Student: The target is kinesin light chain from Triparma, possibly a single domain of it: MGYNELRSCKGKRGRVRNRLHVREAFGEENVVTLNTLNQLGCRLQENGELEESRKVKERCLAGQERVLGEDHKDTLATVMNLGAVYHELEDYEKALEYYERALKGYEKTLGRTHPSTLDTVMNIATVYMDGLKDFGKAE

The starting nanobody, numbered sequentially along its chain, is: EVQLVESGGGLVQAGGSLRLFCAASGFTVSSYSIAWLRQAPGKRREWVALILINGSTYYADSVKDRFTISRDNAKNTVSLQMNSLKPEDTAIYFCARWLDSKSLLWGQGTQVTVSS

Tutor: All the structures and binding effects here are predicted by computer rather than measured in a laboratory.

Student: What happens on changing the binder's leucine 50 to alanine?

Tutor: Leu50, in CDR2, rests against the target's Ile124. The variant comes out behind in the prediction, with no reliable placement on the target. Alanine is probably too short to maintain that hydrophobic contact.

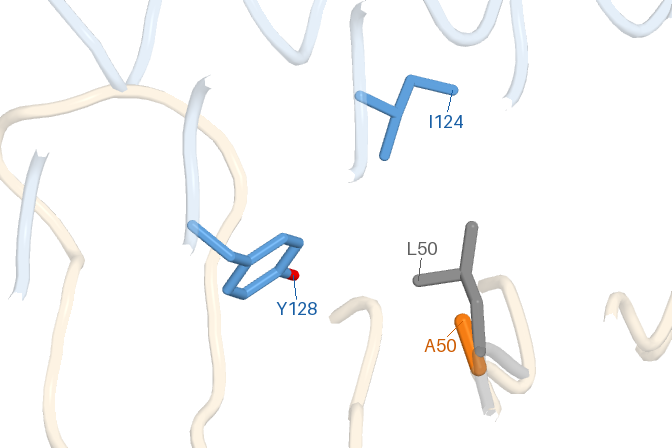
Leucine 50 to alanine, overlaid on the earlier pose near Ile124 and Tyr128, with the old side chain gray, the new one orange and target residues blue. Each close-up shows one of several predicted models, with close polar atoms joined by dashes; the description keeps to bonds found in a majority of the models.

Student: And serine 33 to asparagine?

Tutor: Ser33, in CDR1, hydrogen-bonds to the target's Glu100 and, through its backbone, to Tyr128. This swap falls behind the starting design and leaves the binding position uncertain. Asparagine can also form hydrogen bonds, but its larger polar amide may fit this spot poorly.

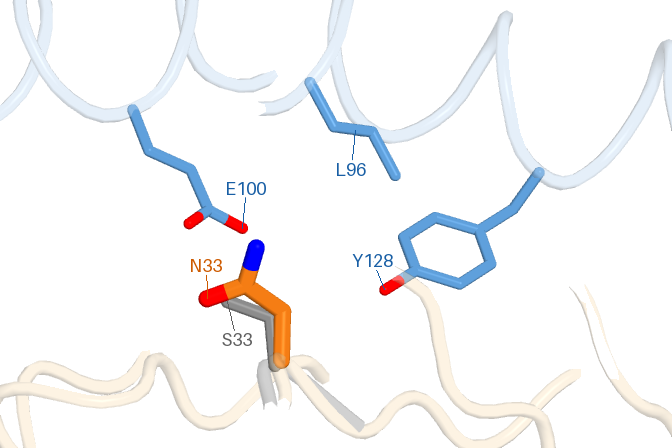
Serine 33 to asparagine, overlaid on the earlier pose near the target's Leu96, Glu100 and Tyr128.

Student: How about tyrosine 58 to arginine?

Tutor: Tyr58, in CDR2, lies against the target's Leu103, Glu107, Arg112 and Val121, and hydrogen-bonds to Glu107. The prediction puts arginine behind, without a dependable docked structure. It could in principle pair with Glu107, but it gives up the ring and brings positive charge toward Arg112, both plausible costs.

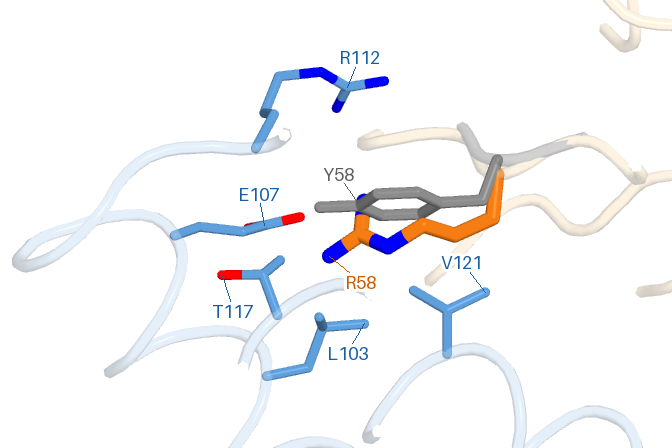
Tyrosine 58 to arginine, overlaid on the earlier pose near the target's Leu103, Glu107, Arg112 and Val121.

Student: What about tyrosine 58 to tryptophan?

Tutor: That replaces the same ring, beside the target's Leu103 and Val121, with a larger one. It comes out behind, and its position on the target is again unclear. The site may be sized for a single ring, so the starting design remains the current lead.

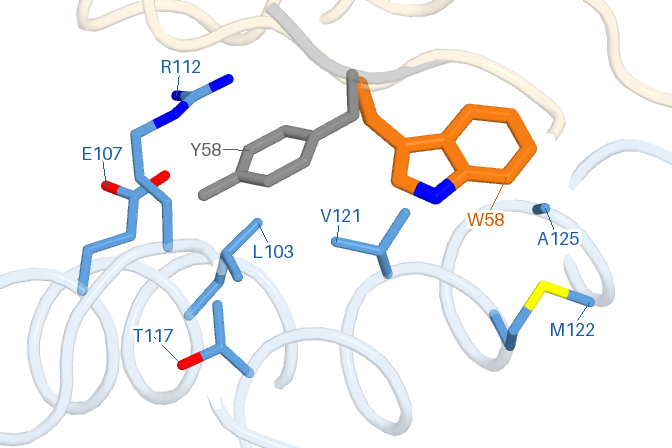
Tyrosine 58 to tryptophan, overlaid on the earlier pose near the target's Leu103, Arg112, Val121 and Met122.

Student: What does tryptophan 98 to proline do?

Tutor: Trp98, in CDR3, spreads across the target's Tyr92, Leu96, Val127, Tyr128 and Gly131. The variant comes out far ahead in the prediction and becomes the current lead. Proline touches only Leu96 and Tyr128, while elsewhere the binder's Trp47 gains contact with the target's Met129, and its Asn54 gains a hydrogen bond to Glu107. Removing bulk may let the whole binder settle better, and proline may stiffen the loop. A side chain that touches a lot is not necessarily helping.

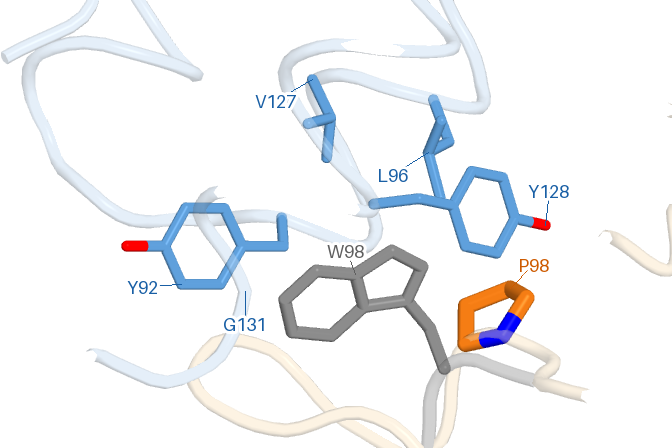
Tryptophan 98 to proline, with the target's Tyr92, Leu96, Val127, Tyr128 and Gly131.

Student: With that proline in place, what about serine 33 to methionine?

Tutor: The serine has its hydrogen bond to the target's Glu100 and its backbone bond to Tyr128. Methionine moves ahead in the prediction, so it joins Pro98 in the current lead. It keeps the backbone bond and trades the other for packing against Leu96, Glu100 and Ile124. The binder's Ile53 also gains contact with Glu100, including a backbone hydrogen bond. A flexible, nonpolar chain seems to reach hydrophobic surface that serine cannot, and that asparagine would suit poorly.

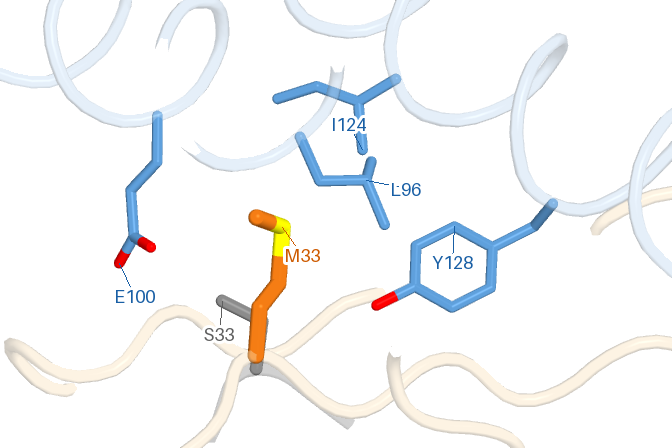
Serine 33 to methionine, with the target's Leu96, Glu100, Ile124 and Tyr128.

Student: How does serine 56 to arginine fare?

Tutor: Ser56, in CDR2, hydrogen-bonds to the target's Glu107. Arginine lands far behind the current lead, and no trustworthy arrangement of the complex emerges. Despite the opposite charge on Glu107, the long side chain may be hard to accommodate, and the target's nearby Arg112 could repel it.

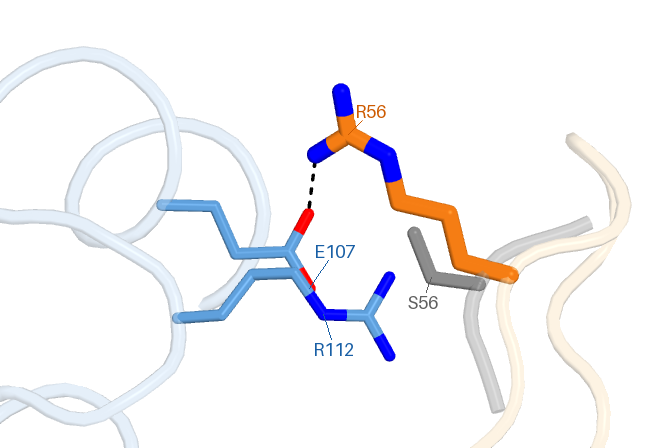
Serine 56 to arginine, with the target's Glu107 and Arg112.

Student: And methionine 33 to phenylalanine?

Tutor: Met33 sits against the target's Leu96, Glu100 and Ile124. In the prediction this variant trails by a wide margin, with its placement unresolved. Being hydrophobic appears insufficient here, since a broad, rigid ring probably cannot fit where methionine bends.

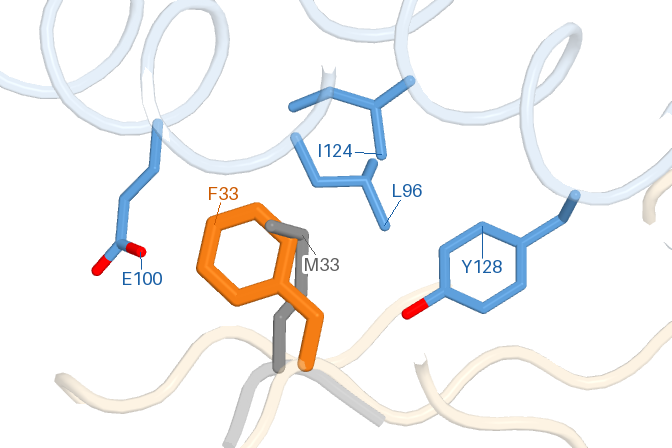
Methionine 33 to phenylalanine, with the target's Leu96, Glu100, Ile124 and Tyr128.

Student: What about methionine 33 to isoleucine?

Tutor: This exchanges the same chain, with its reach to the target's Leu96 and Ile124, for a shorter, branched one. It comes out behind, so methionine stays. Isoleucine touches Glu100 and Tyr128 and retains the backbone bond, but loses Leu96 and Ile124. Taken together, the swaps at this position suggest a need for nonpolar length without much width.

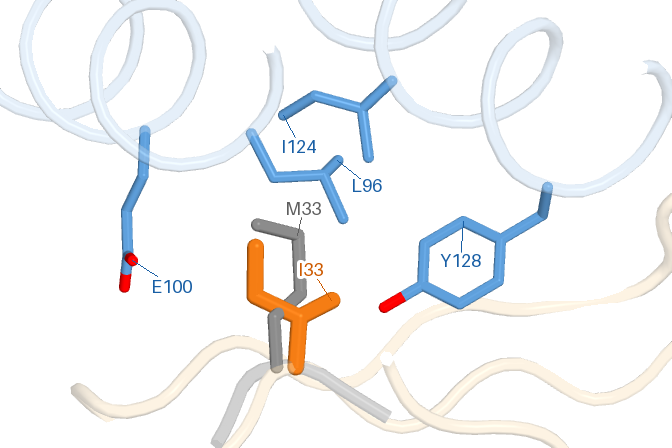
Methionine 33 to isoleucine, with the target's Leu96, Glu100, Ile124 and Tyr128.

Student: What comes of leucine 104 to alanine?

Tutor: Leu104, in CDR3, nestles against the target's Tyr128, Gly131 and Leu132. The prediction places alanine far behind and finds no convincing way to dock it. Trimming the leucine likely leaves a gap over this hydrophobic patch.

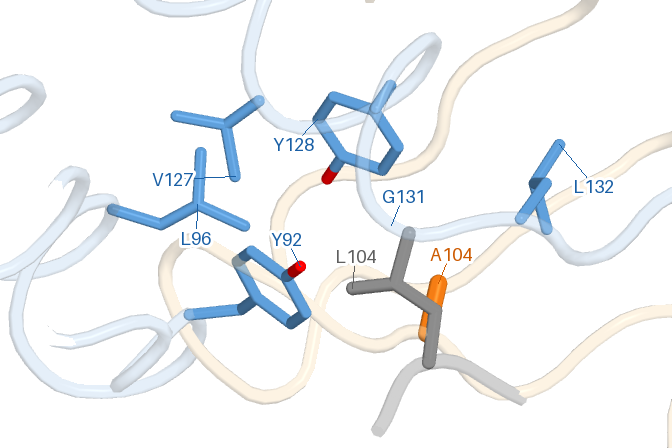
Leucine 104 to alanine, overlaid on the earlier pose near the target's Tyr128, Gly131 and Leu132.

Student: And serine 56 to aspartate?

Tutor: That puts a negative charge in place of the hydroxyl bonded to the target's Glu107. It comes out about level with the current lead, which keeps its serine. Aspartate forms a salt bridge with the target's Arg112 but sits near the like-charged Glu107, and the effects may cancel. With both charges close by, a small neutral residue seems to serve just as well.

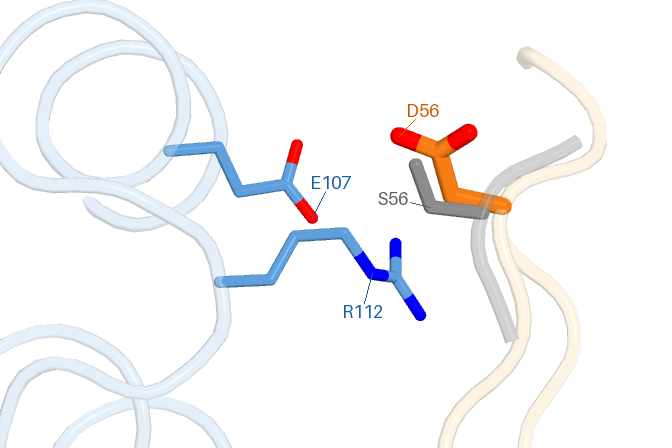
Serine 56 to aspartate, with the target's Glu107 and Arg112.

Student: How about lysine 102 to tyrosine?

Tutor: Lys102, in CDR3, hydrogen-bonds to the backbone of the target's Leu89. The variant drops far behind in the prediction. Tyrosine loses that bond and leans on Glu90 instead. Lysine's positive charge may also suit the acidic Glu90 and Asp91, although the changed contacts alone hardly explain so large a drop.

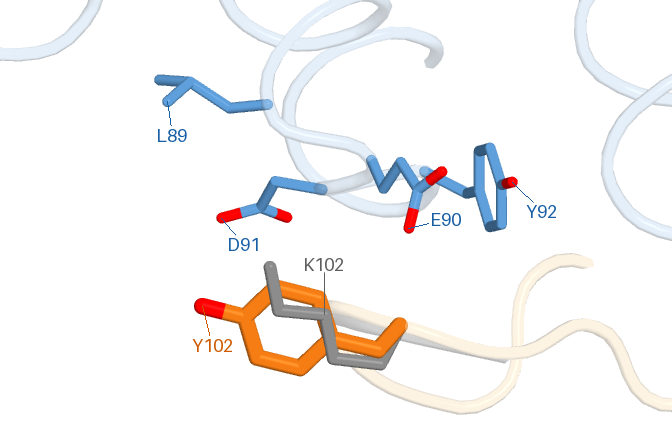
Lysine 102 to tyrosine, with the target's Leu89, Glu90, Asp91 and Tyr92.

Student: What happens with isoleucine 53 to threonine?

Tutor: Ile53, in CDR2, touches the target's Glu100 and hydrogen-bonds to it through the backbone. Threonine comes out ahead and is carried into the current lead. It preserves those interactions and adds hydrogen bonds to Glu100 and the target's Lys104. The likely advantage is a similar branched shape, now with a hydroxyl to suit its charged neighbours.

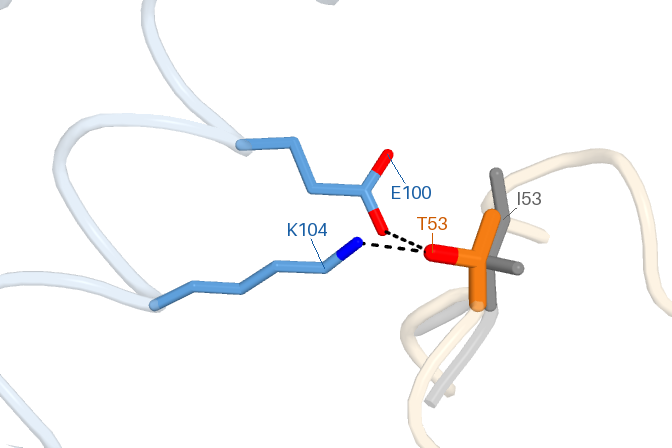
Isoleucine 53 to threonine, with the target's Glu100 and Lys104.

Student: And tyrosine 58 to phenylalanine?

Tutor: In the current lead, Tyr58 contacts the target's Leu103, Glu107, Arg112, Thr117 and Val121, with a hydrogen bond to Glu107. The prediction is roughly a tie, and tyrosine is retained. Phenylalanine keeps the packing except at Glu107, and the hydrogen bonds to that glutamate from both this position and the binder's Asn54 disappear. Alongside the arginine and tryptophan variants, this suggests that a ring of this size matters more than the hydroxyl.

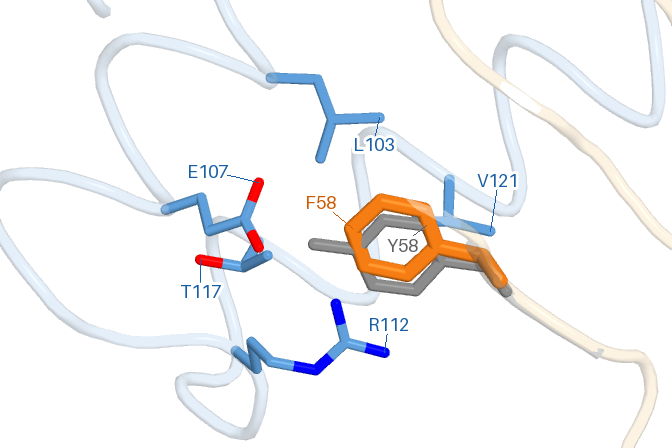
Tyrosine 58 to phenylalanine, with the target's Leu103, Glu107, Arg112, Thr117 and Val121.

Student: What about leucine 99 to histidine?

Tutor: Leu99, in CDR3, only grazes the target's Glu93. The variant comes out neither ahead nor behind, so leucine stays. Histidine makes equally faint contact, which is probably why the swap matters so little.

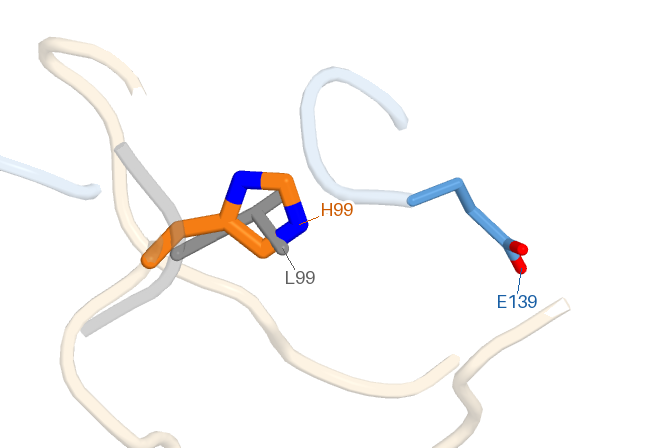
Leucine 99 to histidine, with the target's Glu139.

Student: Which design is best overall?

Tutor: The one combining tryptophan 98 to proline, serine 33 to methionine and isoleucine 53 to threonine. It comes out far ahead of the start in the prediction, and its interface is modelled with confidence.

Its sequence is: EVQLVESGGGLVQAGGSLRLFCAASGFTVSSYMIAWLRQAPGKRREWVALILTNGSTYYADSVKDRFTISRDNAKNTVSLQMNSLKPEDTAIYFCARPLDSKSLLWGQGTQVTVSS

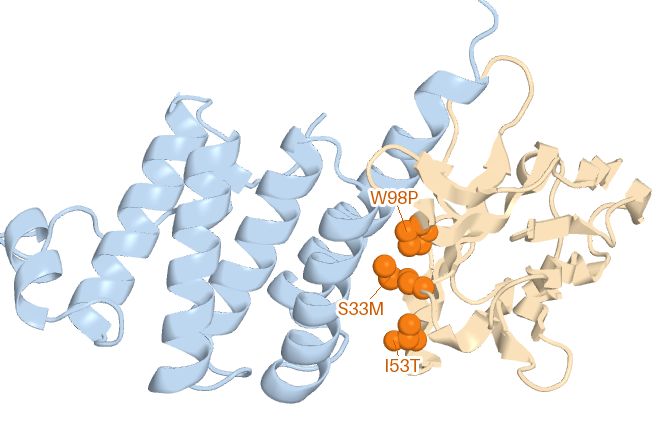
The final complex, with the target pale blue, the binder pale orange and the side chains that differ from the start as orange spheres.

Student: So what does this target want from a binder?

Tutor: The predictions favor close nonpolar packing on its helices, around Leu96, Ile124, Tyr128 and Leu132. On the binder, that means slender methionine at 33, compact proline at 98, and leucine rather than alanine at 50 and 104. Framework residues Leu37, Arg45, Trp47 and Trp106 also contact the target, though no swap tests them. Position 58 is best served by tyrosine or phenylalanine, against the target's Leu103 and Val121.

Near the target's charged Glu100, Lys104, Glu107 and Arg112, the predictions favor small polar side chains, with threonine at binder position 53 and serine, or equally aspartate, at 56. They also favor keeping the binder's Lys102, while position 99 tolerates histidine. They argue against tryptophan at 58 or 98, arginine at 56 or 58, tyrosine at 102, and asparagine, isoleucine or phenylalanine in place of methionine at 33.